Scientist: The target is the bacterial large ribosomal subunit protein bL27: MGRKKQGNGRDSNSKRLGTKIFDGQFVKPGNIIVRQRGTKILPGRGTKIGKDYTIYSVVEGIVKFTKRNGRSVANVLPLKDDKVRAFNS

The starting antibody Fv is: VH: QVQLVESGPEMRKPGESLKISCKTSGYSLLRDSAAWVRQLPGKGLQWMGIIIPLVDIIRYHPSVQGHVTMSTDSSLTTAYLQWSSLKASDTGIYYCARARLTRSGPYIIDSWGQGTLVTVSS VL: DIQLTQSPDSLAVSLGERATINCKSSQSVLNENFKKNYLAWYQHKSGQPPKLLFFWASKRASGVSDRFSGSGSGTDFTLTIDNLQAEDVALYYCQHSYNYPYNFGQGTKLEIK

The two are predicted to dock like this:
């Protein structure tokens, strides 16, 4: 019952696969954008991929998915001071 | 002081083109986004799509994908909704709205235009 | 696509009484990173554009009476209007913004009994 479900194909209630943050949404560093079992989605600008293929943000910004050679790429476009301040006025 | 002022009512025949506008003031499309929401006769509100100029994202509801185009002017003060070929089923009221991104997401629609009546009939 | 189903489709409530409107989503609209429900409520009166009432399910928008309250989490949400006034006659919509498309519920018509 307390067994960790990583690598077995069985999901736990606390870690489901899929996209967690979508196009246009705000993220902070460390936020999980995608949980996946392989590289269906590639890391791009402002993101990194972990050993478990989780894509996470390394900057504060806005998520944008793009395509490269038919593959989806998860990017985070950083918020600059001027655009961030205007963002909440 | 946020205002969204839409272009006036339009009458068209099926197959004709149309571009309606939404002039924004008191906020900038560079910072905030625009959404389009319609109400067809006898129906509720339907989200049509969002345009996010800050990051060059445009997303449509599947029911209007390929049928309408959303855009902005170069000064990011006016949002547009356009059809290359109208259908009678496009008759309805079209609202533009400010889609503001909250600090914990998501986008919320907190200011609305007055609505543009579009009538498409033979 | 996430679908939102409101209940009831219409209701009539006496002045001064409580109106309750429910919204159920076909899947959770809870964002796991921010722990916020991406659910909003709108009021749409005849002849006017819609008005935002709540976002994050329960966060009151500016200018909204404290007679209104929003609650719920995950898939089940409620809009409550206490001490109903004649000015509250309107259509009410929930909307999610978890993922595209950002669908509205079908609407609930509120009338005075």
């Amino acid at each position: 019952m307390g067994r960790k479900k990583q690598g077995n194909g069985r999901d736990s209630n606390s870690k489901r696969l899929g996209t967690k943050i979508f196009d246009g949404q705000f993220v902070k560093p460390g936020n999980i954008i995608v949980r996946q079992r392989g590289t269906k989605i590639l890391p791009g600008r402002g993101t990194k991929i972990g050993k478990d293929y989780t894509i996470y943000s390394v900057v504060e910004g806005i998520v944008k998915f793009t395509k490269r050679n038919g593959r989806s790429v998860a990017n985070v476009l950083p918020l600059k001071d001027d655009k961030v301040r205007a963002f909440n006025s | 002081q946020v205002q969204l002022v839409e272009s006036g009512p339009e009458m068209r025949k099926p197959g004709e083109s149309l571009k309606i506008s939404c002039k924004t003031s008191g906020y900038s499309l560079l910072r905030d986004s625009a959404a389009w929401v319609r109400q067809l006769p006898g129906k509720g509100l339907q989200w049509m799509g969002i345009i996010i100029p800050l990051v060059d994202i445009i997303r449509y509801h599947p029911s209007v994908q390929g049928h309408v185009t959303m855009s902005t002017d170069s000064s990011l003060t006016t949002a547009y909704l356009q059809w290359s070929s109208l259908k009678a089923s496009d008759t309805g009221i079209y609202y533009c709205a400010r889609a503001r991104l909250t600090r914990s997401g998501p986008y919320i629609i907190d200011s609305w235009g007055q609505g543009t009546l579009v009538t498409v009939s033979s | 696509d996430i679908q939102l189903t409101q209940s009831p489709d219409s209701l009539a409530v006496s002045l001064g009484e409580r109106a309750t409107i429910n919204c159920k989503s076909s899947q959770s609209v809870l964002n796991e990173n921010f722990k916020k429900n991406y659910l909003a409520w709108y009021q749409h009166k005849s002849g006017q554009p819609p008005k935002l009432l709540f976002f994050w399910a329960s966060k009151r928008a500016s200018g909204v009476s404290d007679r209104f309250s929003g609650s719920g989490s995950g898939t089940d949400f409620t809009l409550t209007i206490d001490n109903l006034q004649a000015e509250d006659v309107a259509l009410y919509y929930c909307q999610h913004s978890y993922n595209y498309p950002y669908n509205f519920g079908q609407g609930t018509k509120l009338e005075i009994k």

All the structures and binding effects here come from computation, not measurement.

Scientist: The first round edits the light chain (LC), numbered sequentially like the heavy chain (HC). LC Y38, in CDR-L1, only grazes target Q25. Is predicted binding better after Y38→F, or not?

Colleague: Not better; about the same. F38 has no steady target contact, so the hydroxyl probably contributes little. The starting design remains the parent.

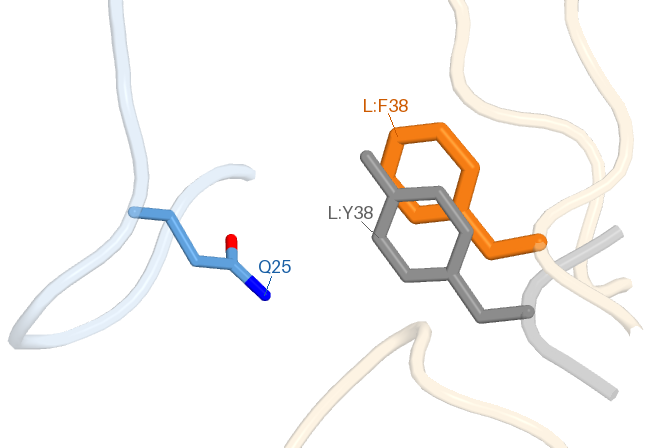
LC Y38→F beside target Q25, with the old side chain gray, the new one orange and the target blue. These views use one predicted model apiece and draw its polar contacts as dashes; some don't hold up in repeat predictions, and the text doesn't count them.

Scientist: HC I52 brushes target G24, HC I57 packs against target D23 and K64, and HC R103 skims target F26 and N88. Does HC I52→F/I57→P/R103→W strengthen predicted binding?

Colleague: No, it gets far weaker, with no reliable pose. Proline and a bulky ring may distort CDR-H2, but no edit can be singled out.

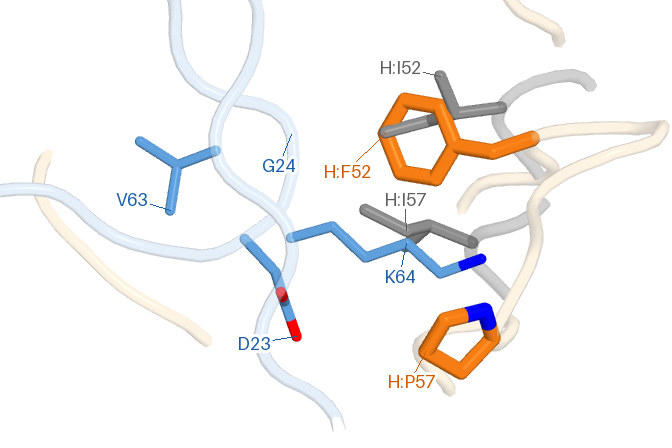
HC I57→P/I52→F laid onto the parent's pose, near target D23, G24, V63 and K64.

Scientist: HC R59 forms a salt bridge with target D23, HC R103 is marginal, and LC F34 lies against target F26 and K28. Your verdict on HC R59→P/R103→G with LC F34→L: tighter, looser or the same?

Colleague: Much looser, as modelled, and again the pose is uncertain. Altered loop flexibility or the missing aromatic ring could be responsible.

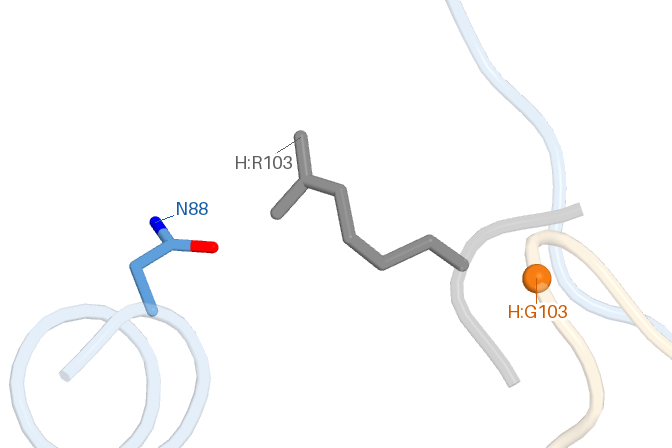
HC R103→G near target N88.

Scientist: HC R31, in CDR-H1, grazes target R85 and A86, HC R103 skims target F26 and N88, and LC N99, in CDR-L3, rests on target F22. What would you expect from HC R31→Y/R103→P with LC N99→M?

Colleague: Stronger predicted binding, so this becomes the parent. HC Y31 packs against target V84, HC P103 makes only light contact, and LC M99 stays on target F22. HC L54, HC Y107 and LC F34 pick up target L79, I62 and V27 respectively, though some other contacts go. Methionine plausibly suits the nonpolar F22, and shedding arginines may help against a basic target, but the edits share the credit.

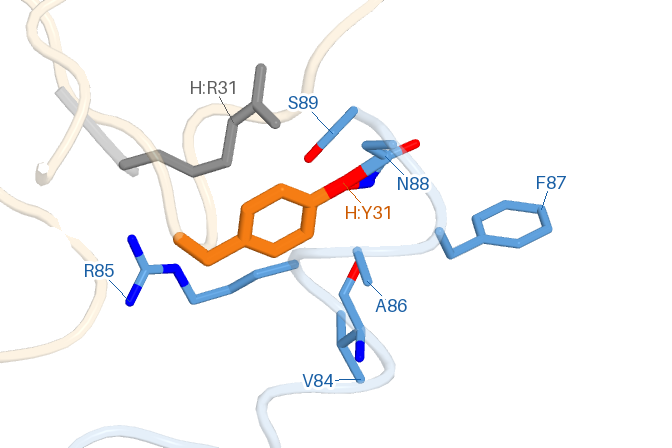
HC R31→Y beside the target stretch from V84 to S89.

Scientist: HC G26 and Y27 make no steady target contact, while LC Y102 hydrogen-bonds to target Q25. Is binding better after HC G26→T/Y27→W with LC Y102→K?

Colleague: No, it's predicted to be worse. None of the new residues holds the target, and LC E32 loses its salt bridge to target K20. Losing the bond to Q25 may matter, as may a disturbed CDR-H1.

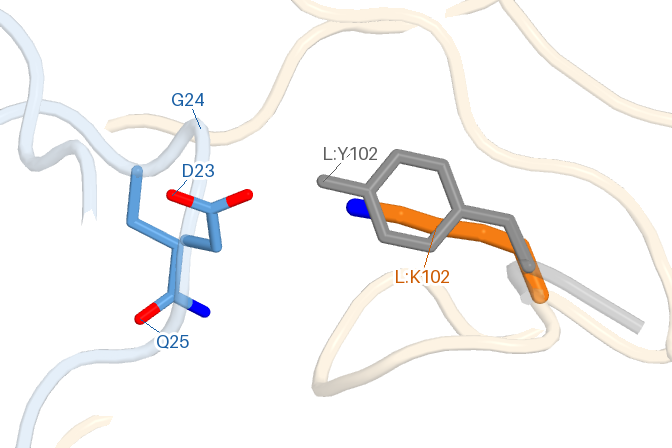
LC Y102→K near target D23, G24 and Q25.

Scientist: LC Y98 packs against target F22 and has a backbone hydrogen bond to target Q25. Does Y98→S strengthen binding?

Colleague: No, predicted binding stays about the same, and the parent stands. Serine gives up the packing but keeps the backbone bond, and LC N31 gains a hydrogen bond to target Q25. The ring seems dispensable here.

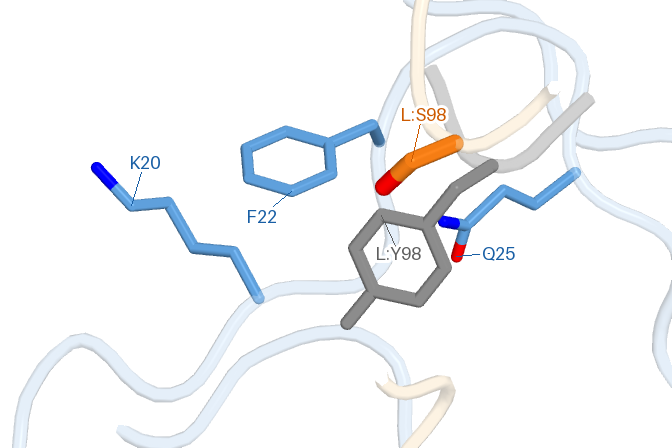
LC Y98→S near target K20, F22 and Q25.

Scientist: HC V55 sits against target I62 and L77, LC Y38 now against target Q25, and LC Y100 against target D23 and G24. Tighter, looser or the same with HC V55→N and LC Y38→L/Y100→F?

Colleague: Looser, by prediction. HC N55 and LC F100 keep those partners, but LC L38 hardly reaches target Q25, and HC Y107 leaves target I62. A polar amide against isoleucine and leucine is a plausible cost, though it isn't tested alone.

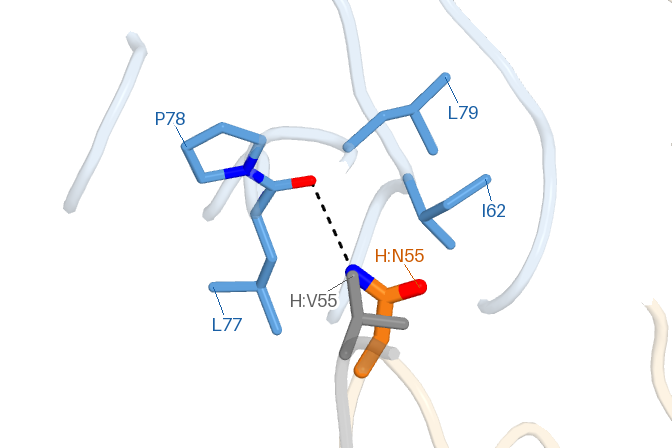
HC V55→N beside target I62, L77, P78 and L79.

Scientist: HC L101, in CDR-H3, packs against target F26, LC E32 pairs with target K20, and LC Y98 touches target F22 and Q25. What should HC L101→Q with LC E32→Y/Y98→S do?

Colleague: Weaken predicted binding greatly. HC Q101 still meets target F26, LC Y32 packs against target I32 and hydrogen-bonds to R35, and LC S98 loses steady contact. Y98→S was neutral alone, so suspicion falls on the other edits or the combination. Glutamine may suit F26 poorly.

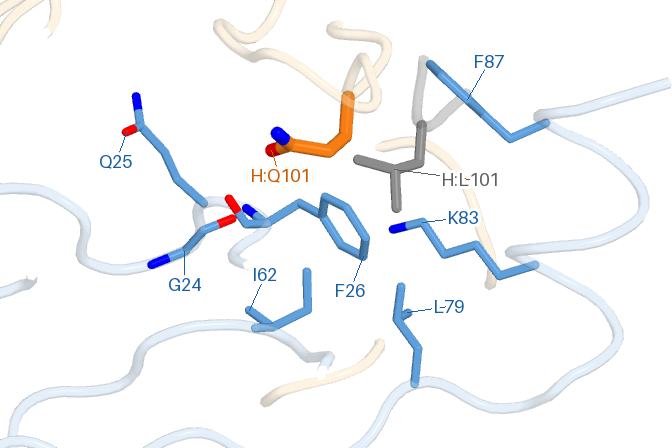
HC L101→Q among target residues including F26, I62 and L79.

Scientist: HC R59, in CDR-H2, has that salt bridge to target D23. Is binding better after R59→T?

Colleague: Better, yes, in the prediction, and this is the new parent. T59 has no steady target contact, but the pose shifts and LC M99 reaches target I21. LC E32 loses its bridge to target K20, and LC Y98 leaves target F22. Perhaps removing a long, positive side chain near target K64 lets the binder settle better.

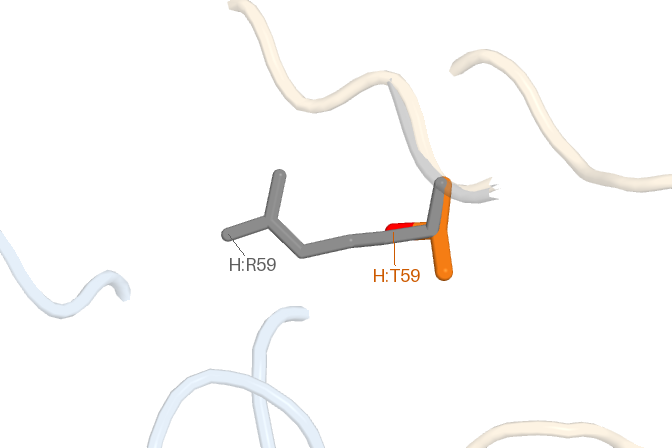
HC R59→T, with the old binder laid onto the new pose and no target residue close enough to draw.

Scientist: HC L54 packs against target L79, HC S104 brushes target F26, and LC M99 covers target I21 and F22. Does HC L54→Y/S104→I with LC M99→V strengthen binding?

Colleague: No, modelled binding gets much weaker. HC Y54 adds hydrogen bonds to the backbone of target P78 and K80, while HC I104 stays marginal. But the pose moves, LC V99 misses target I21, and HC D56 loses its backbone bond to target K64. The new contacts may come at the expense of the overall fit.

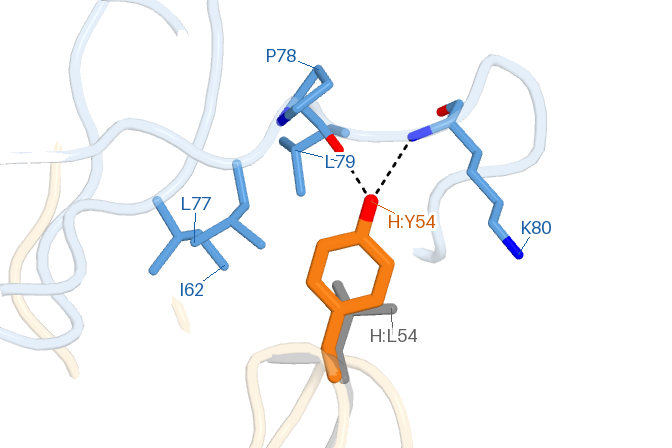
HC L54→Y near target I62 and L77 to K80, with the old binder laid onto the new pose.

Scientist: HC D56 makes that backbone hydrogen bond to target K64. Your verdict on D56→I?

Colleague: Looser, as computed. I56 has no steady contact, the pose shifts, and LC M99 lets go of target I21. A side chain branched so near the backbone may disfavor the loop shape that presents the bond.

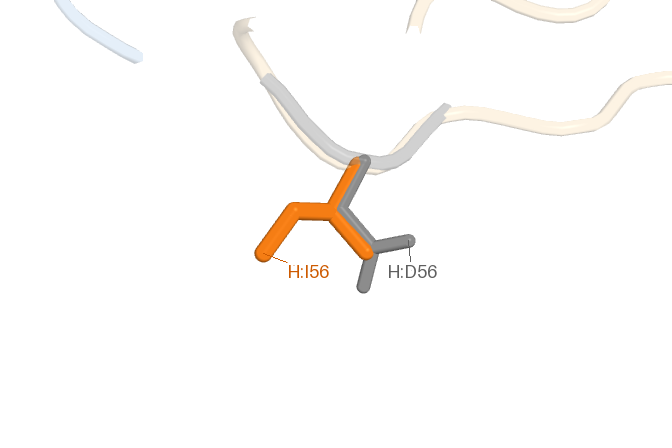
HC D56→I, with the old binder laid onto the new pose and no target residue in drawing range.

Scientist: Next door, HC I57 packs against target D23 and K64. What would you expect I57→S to do?

Colleague: Weaken predicted binding sharply. Serine only grazes target K64 and L77. As the pose shifts, HC D56 loses its bond to target K64, and LC F34 and M99 lose target V27 and I21. Isoleucine's bulk, which can rest on the nonpolar stem of a lysine, probably braces the wider interface.

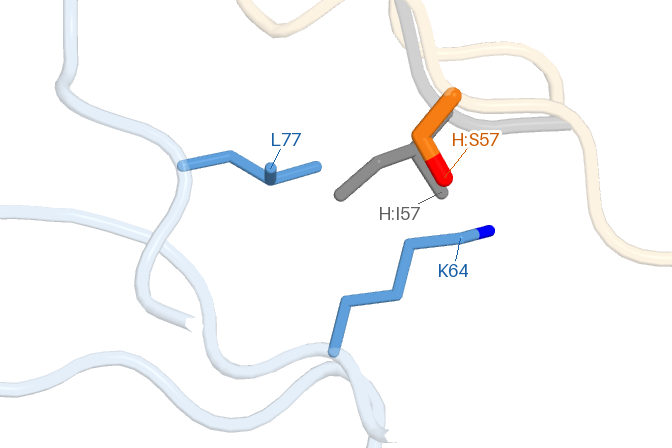
HC I57→S near target K64 and L77, with the old binder laid onto the new pose.

Scientist: HC L54 touches target L79, HC V55 packs against target I62 and L77 with a backbone bond to K64, and HC P103 skims target F26 and K28. Is binding better after HC L54→Y/V55→L/P103→W?

Colleague: No, it's predicted to be far worse. Y54 and L55 keep the packing, and W103 reaches target K28, F87 and N88. But position 55 loses its backbone bond, and LC M99 slips off target I21. The combined bulk may push the binder out of place.

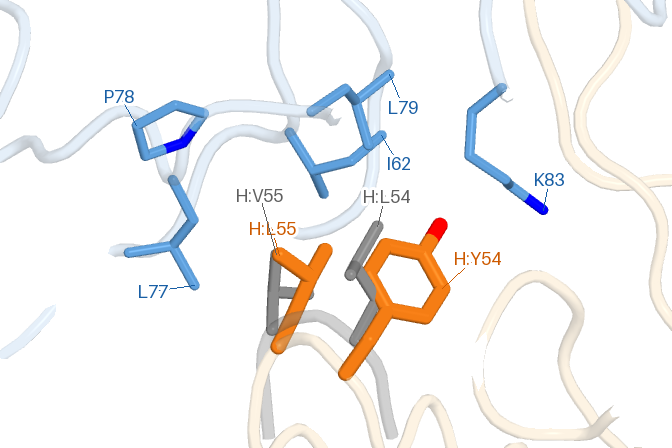
HC V55→L/L54→Y near target I62, L77 and L79, with the old binder laid onto the new pose.

Scientist: HC L54 meets target L79, HC D56 bonds to target K64, and HC Y107, in CDR-H3, packs against target I62. Does HC L54→S/D56→L/Y107→G strengthen binding?

Colleague: No, predicted binding weakens. S54 hardly reaches target L79, G107 has no steady contact, and HC L101 leaves target F26. L56 keeps the backbone bond, so that bond doesn't require aspartate. Lost nonpolar packing is the likelier cost.

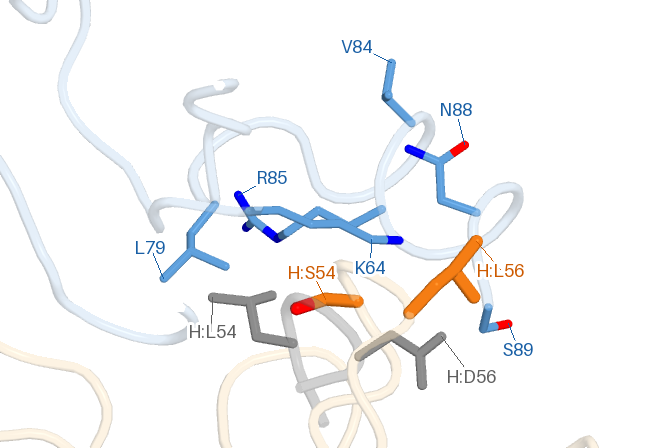
HC D56→L/L54→S near target residues including K64 and L79.

Scientist: HC P103 skims target F26 and K28, LC M99 covers target I21 and F22, and LC Y102 now just brushes target D23. Tighter, looser or the same with HC P103→R and LC M99→D/Y102→W?

Colleague: Looser, the prediction says. HC R103 packs against target F26 and forms a salt bridge with E60, but LC D99 keeps only target F22 and LC W102 has no steady contact. HC D56's bond to target K64 also goes as the pose shifts. A carboxylate probably suits the I21 and F22 patch poorly, though it isn't isolated.

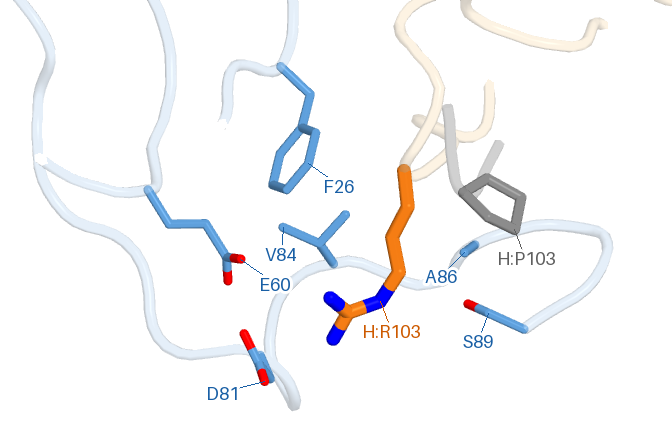
HC P103→R near target residues including F26 and E60, with the old binder laid onto the new pose.

Scientist: HC Y107 lies against target I62. What would you expect from Y107→G alone?

Colleague: Weaker predicted binding. Glycine makes no steady contact, the pose moves, and HC L101, LC F34 and LC M99 lose target F26, V27 and I21 respectively. The ring seems to support packing well beyond its own, and its loss could account for the earlier setback with L54→S/D56→L.

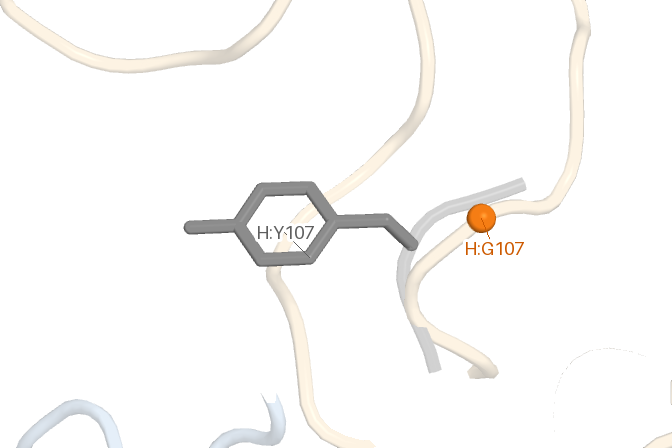
HC Y107→G, with the old binder laid onto the new pose and no target residue near enough to show.

Scientist: HC L30 has no steady target contact, HC I52 brushes target G24, and HC L101 now packs against target F26, I62 and L79. Is binding better after HC L30→F/I52→D/L101→I?

Colleague: No, it's predicted to be far worse, with no dependable pose and so no contacts to explain it. A charge at 52 or different branching at 101 might upset the fit.

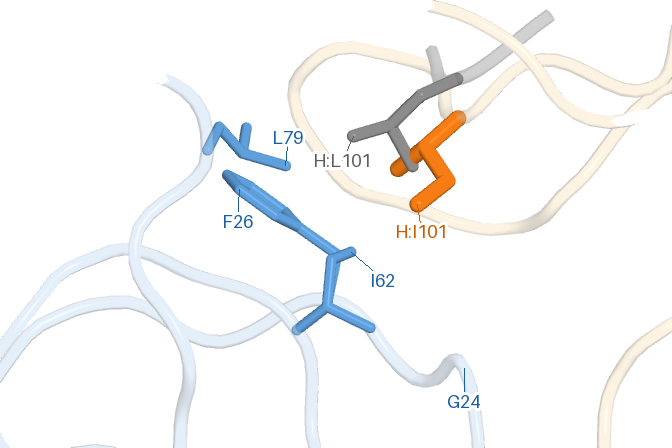
HC L101→I laid onto the parent's pose, near target G24, F26, I62 and L79.

Scientist: Which design comes out best overall?

Colleague: The one carrying HC R31→Y/R59→T/R103→P and LC N99→M. It is predicted to bind far better than the start, with a confidently modelled interface: VH: QVQLVESGPEMRKPGESLKISCKTSGYSLLYDSAAWVRQLPGKGLQWMGIIIPLVDIITYHPSVQGHVTMSTDSSLTTAYLQWSSLKASDTGIYYCARARLTPSGPYIIDSWGQGTLVTVSS VL: DIQLTQSPDSLAVSLGERATINCKSSQSVLNENFKKNYLAWYQHKSGQPPKLLFFWASKRASGVSDRFSGSGSGTDFTLTIDNLQAEDVALYYCQHSYMYPYNFGQGTKLEIK

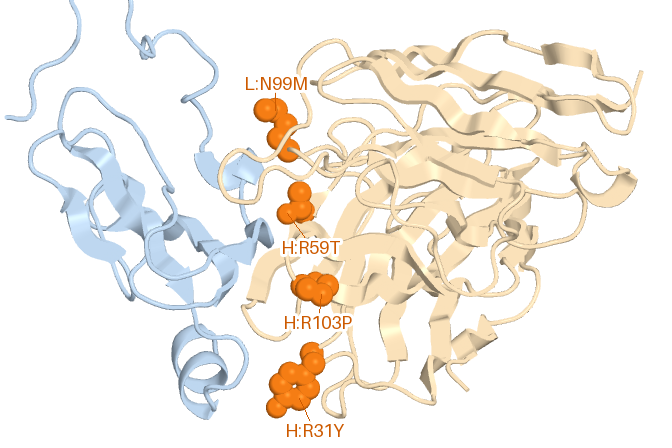
The final complex, with the target pale blue, the binder pale orange and the side chains that differ from the start as orange spheres.

Scientist: So what does this target want from a binder?

Colleague: The predictions favor nonpolar packing held in place by backbone hydrogen bonds. On HC, aliphatic L54, V55 and L101 and aromatic Y107 cover the patch formed by target F26, I62, L77 and L79. HC I57 supplies bulk against target D23 and K64, while HC V55 and D56 make backbone bonds to K64. Single edits support keeping D56, I57 and Y107, and favor threonine over arginine at 59.

On LC, aromatic F34 covers target F26 to K28, and long, nonpolar M99 spans target I21 and F22. LC N33, Y98 and Y100 add hydrogen bonds to target I32, Q25 and I21 respectively, although serine was tolerated at 98 in an earlier parent.

The predictions argue against stripping HC 57 or 107 of their bulk. Less certainly, since those edits came in groups, they disfavor polar residues on the nonpolar patches and extra bulk at HC 54 and 55. Nor do they reward salt bridges for their own sake: the best design does without both of the starting ones.